User: The target is the C2 domain of rat synaptotagmin-like protein 5.

Target sequence: VTGEILLHISYCYKTGGLYIFVKNCRNLAIGDEKKQRTDAYVKSYLLPDKTRNNKRKTKIRTGTNPEFNETLKYTISHTQLETRTLQLSVWHYDRFGRNSFLGEVEIAFDSWNFENPCDEWF

Starting nanobody, numbered sequentially: QVQLQESGGGLVQAGGSLRLSCAASGNEEDTEVMGWYRQAPGKEREFVAAIFFNGSTTYADSVKGRFTISRDNAKNTVYLQMNSLKPEDTAVYYCASLVPEYWGQGTQVTVSS

Modelled complex:
């Protein structure tokens, strides 16, 4: 697994909105070796819940350093959020076959500081 | 349901400044993440800047240091201060709420040399 993902994560206590701004990835592996290209997307779950309703995805972007600039949102109480782990996985889309796993990060919220959110590489 | 109204676009000489405004009306929860995008002729719409409910911001690399996004929550208005403008900044600028997605009609910014 290679590559990094740039995120901005914030939480609104008033509304219960958890916002994951997915900016871009860098240094992703090649997904299609024949064409020497990657068509990437990011898939999100707020673990341990892996049901369909808890899945979020970005659009597909071409390149090994793709730019998404998309916001994914969950609504969840702060108490519940402290028991959850954000799983972001990066995949190569293959229109004719299986998508290929390119990497993942997990961010546990049990001690996360939401007070000064900023762009962070993971 | 959110309605977005941009203003402040126009013609400006290179090196100049403009300030865009975006007044939002409707559901306050739907404006917690606001942003600016732009589209030059023949190109895809590109991200410029976003601002969150708590005032934190993120910028495209091409505008970082020159553009500043800000918001006035009492007026439910988002601003884009554009300094050191270049001809490459010429585009229609769109205000957006990002989650859920709503778009303004756009305002033209033209930077002459």
């Amino acid at each position: 697994v290679t590559g990094e993902i740039l995120l901005h994560i914030s939480y609104c206590y008033k509304t219960g909105g958890l916002y994951i701004f997915v900016k871009n990835c860098r240094n992703l592996a090649i997904g299609d070796e024949k064409k020497q290209r990657t068509d990437a997307y990011v898939k999100s779950y707020l673990l341990p819940d892996k049901t369909r309703n808890n899945k979020r995805k970005t659009k597909i972007r071409t390149g090994t350093n793709p730019e998404f600039n998309e916001t994914l949102k969950y609504t969840i109480s702060h108490t519940q959020l402290e028991t959850r782990t954000l799983q972001l996985s990066v995949w190569h889309y293959d229109r004719f076959g299986r998508n290929s796993f390119l990497g993942e990060v997990e961010i546990a919220f049990d001690s996360w500081n939401f007070e000064n959110p900023c762009d962070e590489w993971f | 349901q959110v309605q977005l109204q941009e203003s402040g676009g126009g013609l400006v000489q290179a090196g100049g400044s403009l300030r865009l405004s975006c007044a939002a009306s409707g559901n306050e929860e739907d404006t917690e993440v606001m942003g600016w995008y732009r589209q030059a002729p023949g190109k895809e719409r590109e991200f410029v800047a976003a601002i969150f409910f708590n005032g934190s911001t993120t910028y495209a690399d091409s505008v970082k240091g020159r553009f500043t996004i800000s918001r006035d929550n009492a007026k439910n208005t988002v601003y884009l201060q554009m300094n050191s403008l270049k001809p490459e900044d010429t585009a229609v600028y769109y205000c957006a709420s990002l989650v859920p997605e709503y778009w303004g009609q756009g305002t033209q910014v033209t930077v002459s040399s």

Reply: All structures and outcomes here are computed predictions, not measurements.

User: In the first trial, does alanine in place of the binder's Val33 strengthen, weaken or preserve binding?

Reply: It strengthens predicted binding and becomes the baseline. Both side chains rest against target Tyr19, but the smaller one may let neighbours settle closer: binder Phe52 now reaches that tyrosine, and binder Ser56 meets target Pro117.

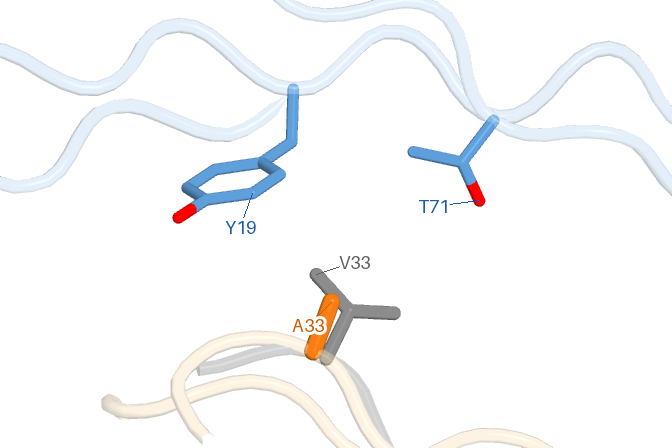
Alanine (orange) in place of Val33 (gray), with target Tyr19 and Thr71 (blue). Dashes in these pictures mark polar contacts in a single prediction; the description keeps to bonds found in a majority of the models.

User: Are methionine in place of Glu29, leucines in place of Phe52 and Phe53, and alanine in place of Tyr59 favourable together?

Reply: Strongly unfavourable, as modelled. Position 29 leaves target Thr15, and Leu52 keeps target Tyr19 but loses His8 and Phe21. The lost aromatic packing may matter, though no substitution is isolated.

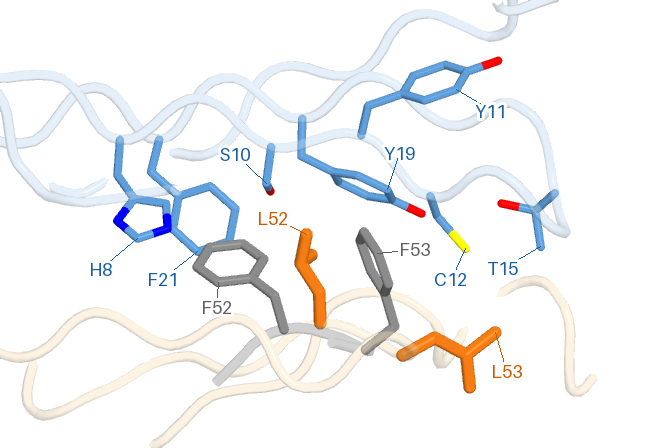
Leucines at 52 and 53, with target His8, Cys12, Tyr19 and Phe21.

User: What is the expected effect of lysine in place of Phe52?

Reply: It is expected to diminish binding greatly. No reliable pose emerges; presumably a charged, flexible chain cannot replace the ring against target His8, Tyr19 and Phe21.

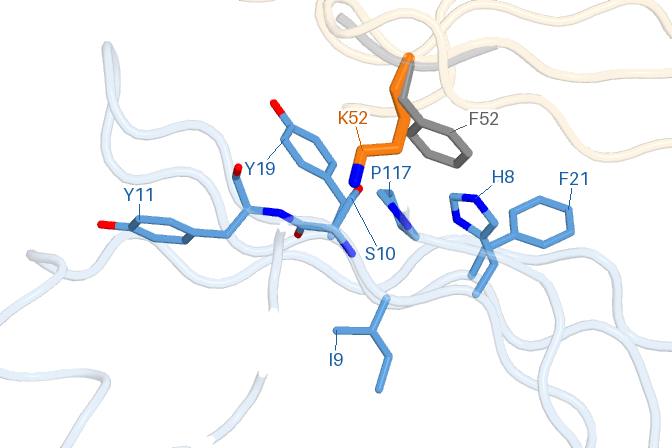
Lysine at 52, overlaid on the earlier pose, with target His8, Tyr19 and Phe21.

User: What is your estimate for asparagine in place of Glu29, serine in place of Glu32, tyrosine in place of Thr58 and phenylalanine in place of Tyr59?

Reply: Binding weakens, by this estimate. Binder Ser32 lacks glutamate's reach to target Cys12 and Thr15, and position 58 trades a hydrogen bond with target Lys23 for one with His8. Either could contribute.

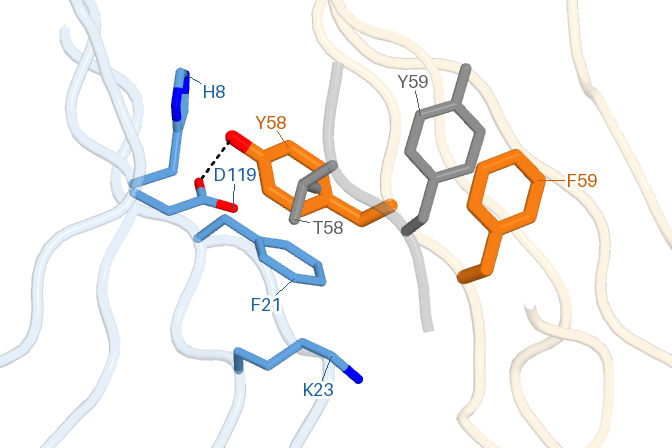
Tyrosine at 58 and phenylalanine at 59, with target His8, Lys23 and Asp119.

User: State whether serine in place of Thr58 is favourable or unfavourable.

Reply: Neither; the prediction is neutral, so the baseline stays. Serine preserves the hydrogen bonds to target Lys23 and Asp119 and the packing against Phe21, suggesting threonine's methyl is dispensable.

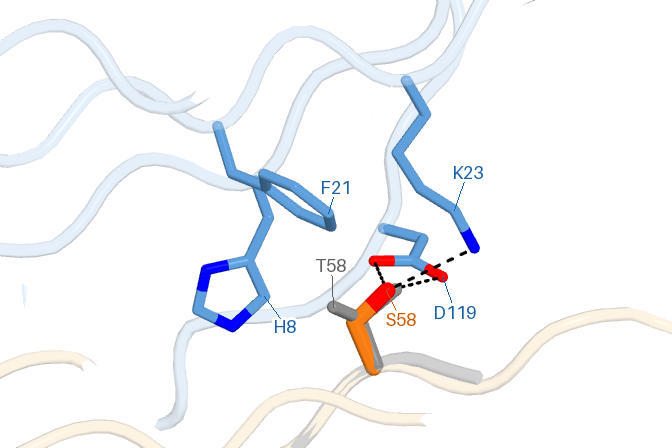
Serine at 58, with target Phe21, Lys23 and Asp119.

User: What should I expect from proline in place of Glu29, glycine in place of Glu32, tryptophan in place of Phe52 and leucine in place of Phe53?

Reply: Much weaker predicted binding. Tryptophan retains phenylalanine's partners, but glycine loses glutamate's hydrogen bonds to target Thr15 and Tyr19, one possible cause among several.

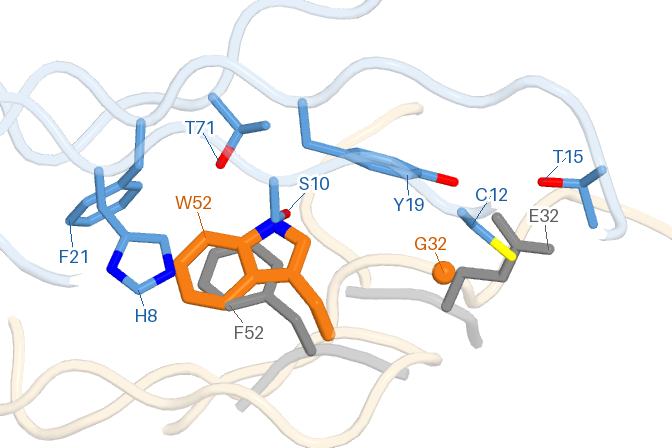
Tryptophan at 52 and glycine at 32, with target Thr15, Tyr19 and Phe21.

User: How does binding fare with arginine in place of Glu32, tyrosine in place of Phe53, asparagine in place of Ser56 and serine in place of Thr58?

Reply: It weakens sharply, by this estimate. The baseline hydrogen-bonds through Glu32 to target Thr15 and Tyr19, and through Ser56 to target His8. The variant's placement is too uncertain to show what fails.

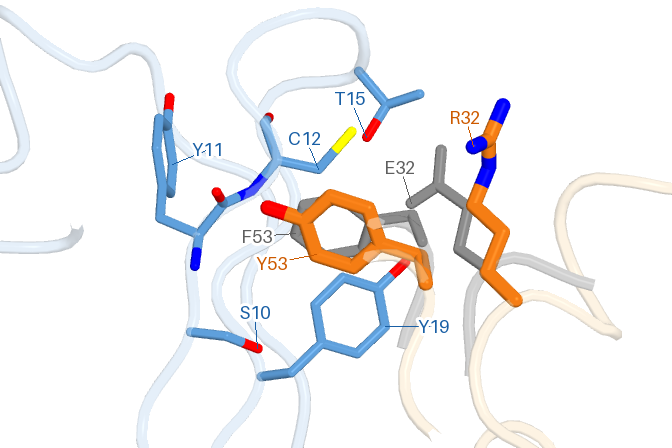
Tyrosine at 53 and arginine at 32, with target Cys12, Thr15 and Tyr19.

User: Is serine in place of Leu98 favourable or unfavourable?

Reply: Neither, as modelled, and it is not kept. Its contact shifts from target Phe21 to Thr71, so leucine's packing appears inessential.

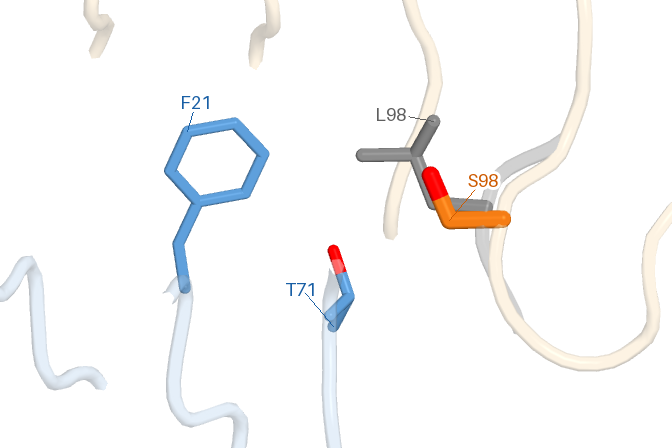
Serine at 98, with target Phe21 and Thr71.

User: What is expected of glutamate in place of Ala50, leucine in place of Phe52, tryptophan in place of Phe53 and isoleucine in place of Thr57?

Reply: They are expected to diminish binding greatly. A charge where alanine grazes target Phe21 could be costly, as could losing the binder's Phe52 ring, but there is no dependable pose to check.

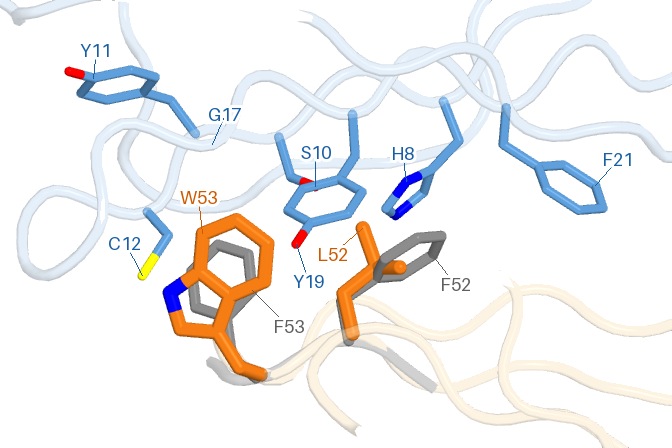
Tryptophan at 53 and leucine at 52, overlaid on the earlier pose, with target Cys12, Tyr19 and Phe21.

User: Does proline in place of Phe53 strengthen, weaken or preserve binding?

Reply: Strengthens, by this estimate, and it joins Ala33 in the baseline. Proline keeps the contact with target Cys12 and adds Tyr19, perhaps by stiffening the loop in a suitable shape. Binder Glu32 leaves target Thr15 and forms a salt bridge with Lys73.

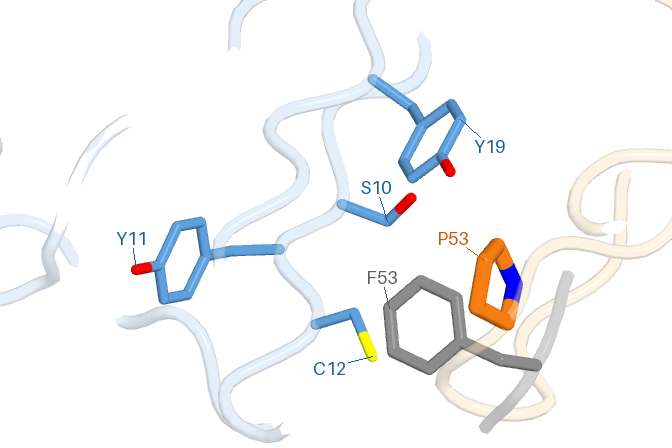
Proline at 53, with target Cys12 and Tyr19.

User: Are valine in place of Phe52, isoleucine in place of Asn54, asparagine in place of Thr58 and tyrosine in place of Glu101 favourable?

Reply: Strongly unfavourable, the prediction says. Several contacts vanish together: position 52's packing against target His8 and Phe21, position 58's hydrogen bonds, and position 101's salt bridge to target Lys59.

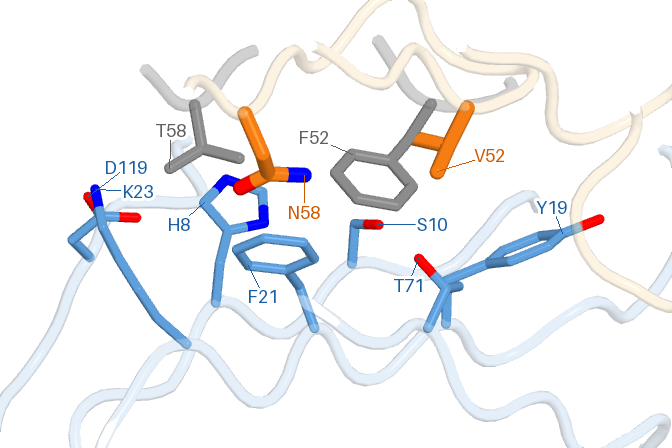
Asparagine at 58 and valine at 52, with target His8, Phe21, Lys23 and Asp119.

User: What is the expected effect of tryptophan in place of Phe52, glycine in place of Asn54, aspartate in place of Thr58 and arginine in place of Leu98?

Reply: Binding is expected to fall steeply. Binder Asp58 pairs with target Lys23 but puts negative charge beside target Asp119, formerly a hydrogen-bond partner. Repulsion is plausible, though this trial cannot single it out.

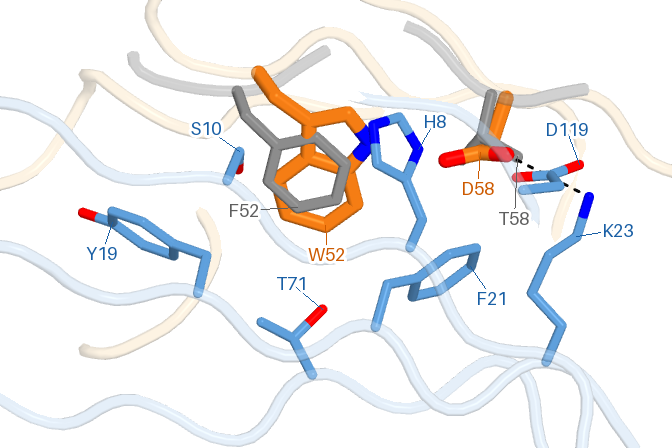
Aspartate at 58 and tryptophan at 52, with target Phe21, Lys23 and Asp119.

User: What is your estimate for asparagine in place of Phe52?

Reply: It weakens predicted binding. Asparagine keeps target Tyr19 and hydrogen-bonds to Ser10, which apparently does not repay the lost packing against His8 and Phe21.

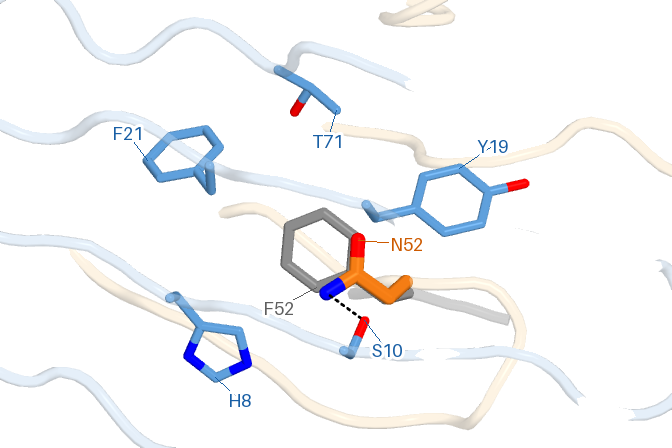
Asparagine at 52, with target His8, Ser10, Tyr19 and Phe21.

User: Is arginine in place of Ser56 favourable or unfavourable?

Reply: Strongly unfavourable, as computed. Arginine still touches target Pro117 and bonds to the backbone of Glu115, but forfeits serine's hydrogen bond to target His8.

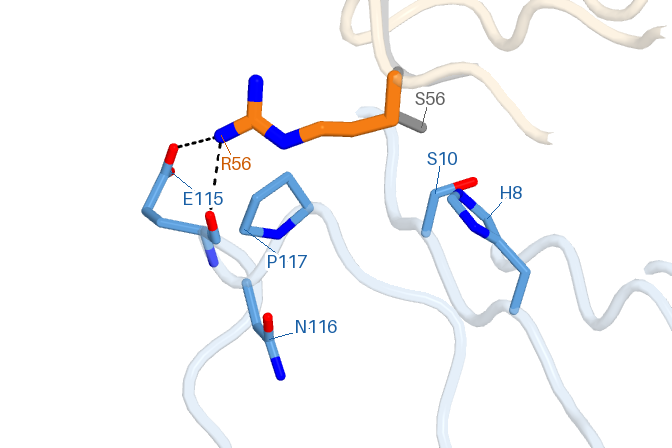
Arginine at 56, with target His8, Glu115 and Pro117.

User: And the expected effect of leucine in place of Ser56?

Reply: It is expected to diminish binding greatly. Leucine lies against target Ser10 and Pro117 but also loses the His8 bond. Both replacements suggest this spot suits a small hydroxyl side chain.

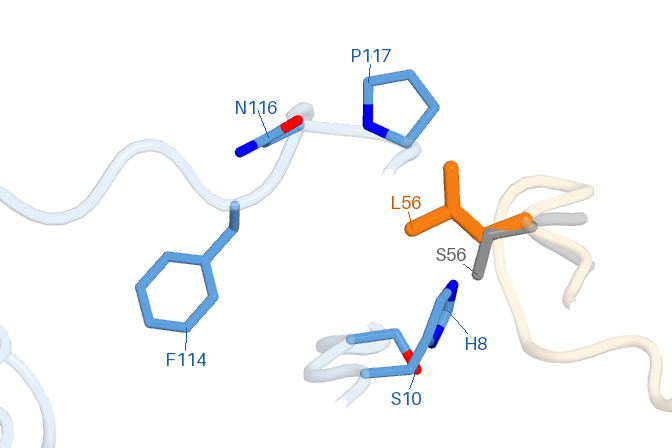
Leucine at 56, with target His8, Ser10 and Pro117.

User: Does proline in place of Val99 strengthen, weaken or preserve binding?

Reply: Preserves it, by this estimate; the baseline keeps valine. Proline still meets target Thr71 and Lys73, and losing Tyr19 seems to cost little.

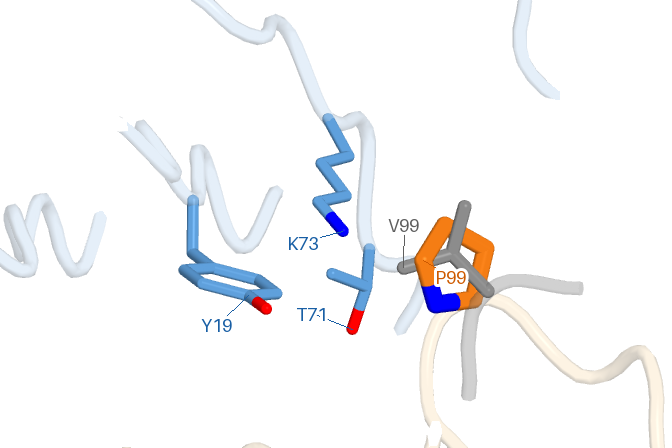
Proline at 99, with target Tyr19, Thr71 and Lys73.

User: Are proline in place of Thr31, glutamate in place of Asn54, serine in place of Thr58 and histidine in place of Leu98 favourable?

Reply: Favourable, as modelled, and all four enter the baseline. Two marginal contacts firm up: binder Glu54 hydrogen-bonds to target Ser10, and binder His98 bonds to target Thr71 while leaning on Phe21. Serine keeps threonine's hydrogen bonds, and proline only brushes target Tyr19. The new bonds may help, but credit cannot be divided.

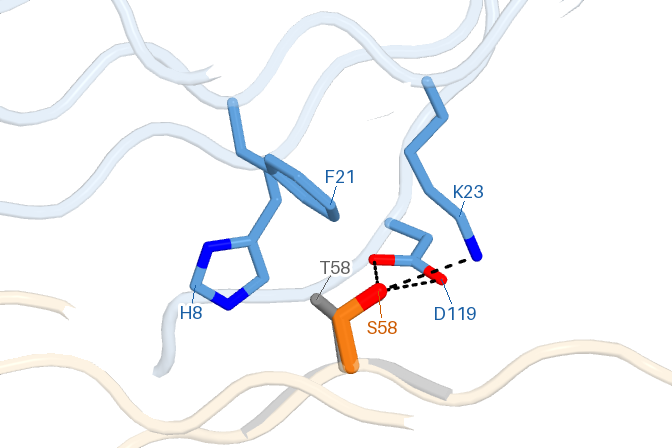
Serine at 58, with target His8, Phe21, Lys23 and Asp119.

User: What should I expect from glutamate in place of Asp30?

Reply: Essentially no predicted effect, so aspartate stays. A salt bridge to target Lys14 replaces packing against Lys14 and Thr15, apparently an even trade.

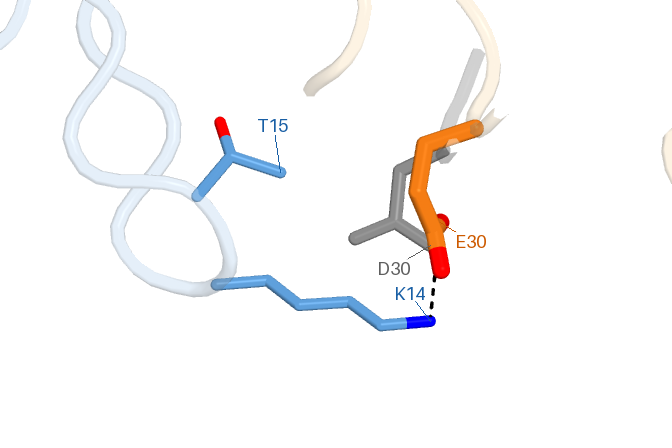
Glutamate at 30, with target Lys14 and Thr15.

User: What is your estimate for tyrosine in place of Ala33?

Reply: It weakens predicted binding. Tyrosine also contacts target Tyr19, but binder Ala50 and His98 lose target Phe21, and binder Tyr37 loses its bond to target Asn69's backbone. Since alanine beats valine too, bulk here probably hinders a close fit.

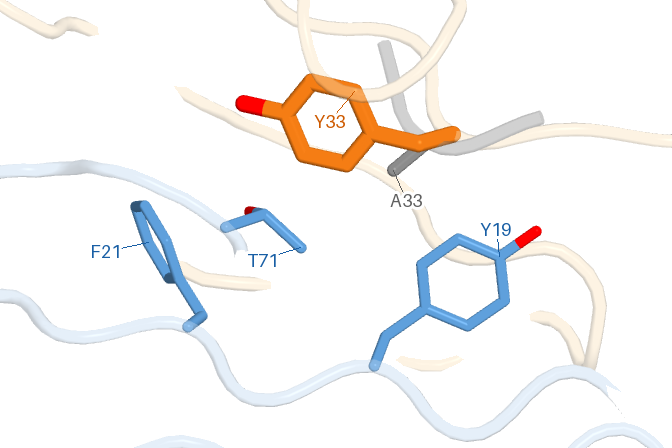
Tyrosine at 33, with target Tyr19, Phe21 and Thr71.

User: Which design is best overall?

Reply: The one carrying Pro31, Ala33, Pro53, Glu54, Ser58 and His98. It is predicted to bind far better than the start, with a confidently modelled interface.

Final sequence: QVQLQESGGGLVQAGGSLRLSCAASGNEEDPEAMGWYRQAPGKEREFVAAIFPEGSTSYADSVKGRFTISRDNAKNTVYLQMNSLKPEDTAVYYCASHVPEYWGQGTQVTVSS

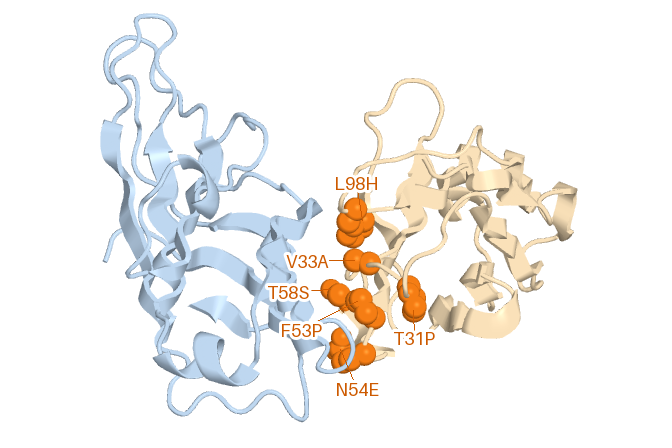
The final complex, target pale blue and binder pale orange, with changed side chains as orange spheres.

User: What does this target want from a binder?

Reply: The predictions favour close packing over the target's strand residues His8, Tyr19 and Phe21. On the binder, that means phenylalanine at 52, a small alanine at 33 and proline at 53.

Around that core they favour small hydroxyl side chains: serine at 56 for target His8, and serine or threonine at 58 for target Lys23 and Asp119. Binder Glu32 and Glu101 supply salt bridges to target Lys73 and Lys59. Glutamate at 54 and histidine at 98 add hydrogen bonds, though their benefit is seen only within a group of substitutions. Positions 30, 98 and 99 tolerate some change.

The predictions argue against bulk at 33 or 56, against lysine or asparagine at 52 and, less certainly, against negative charge beside target Asp119.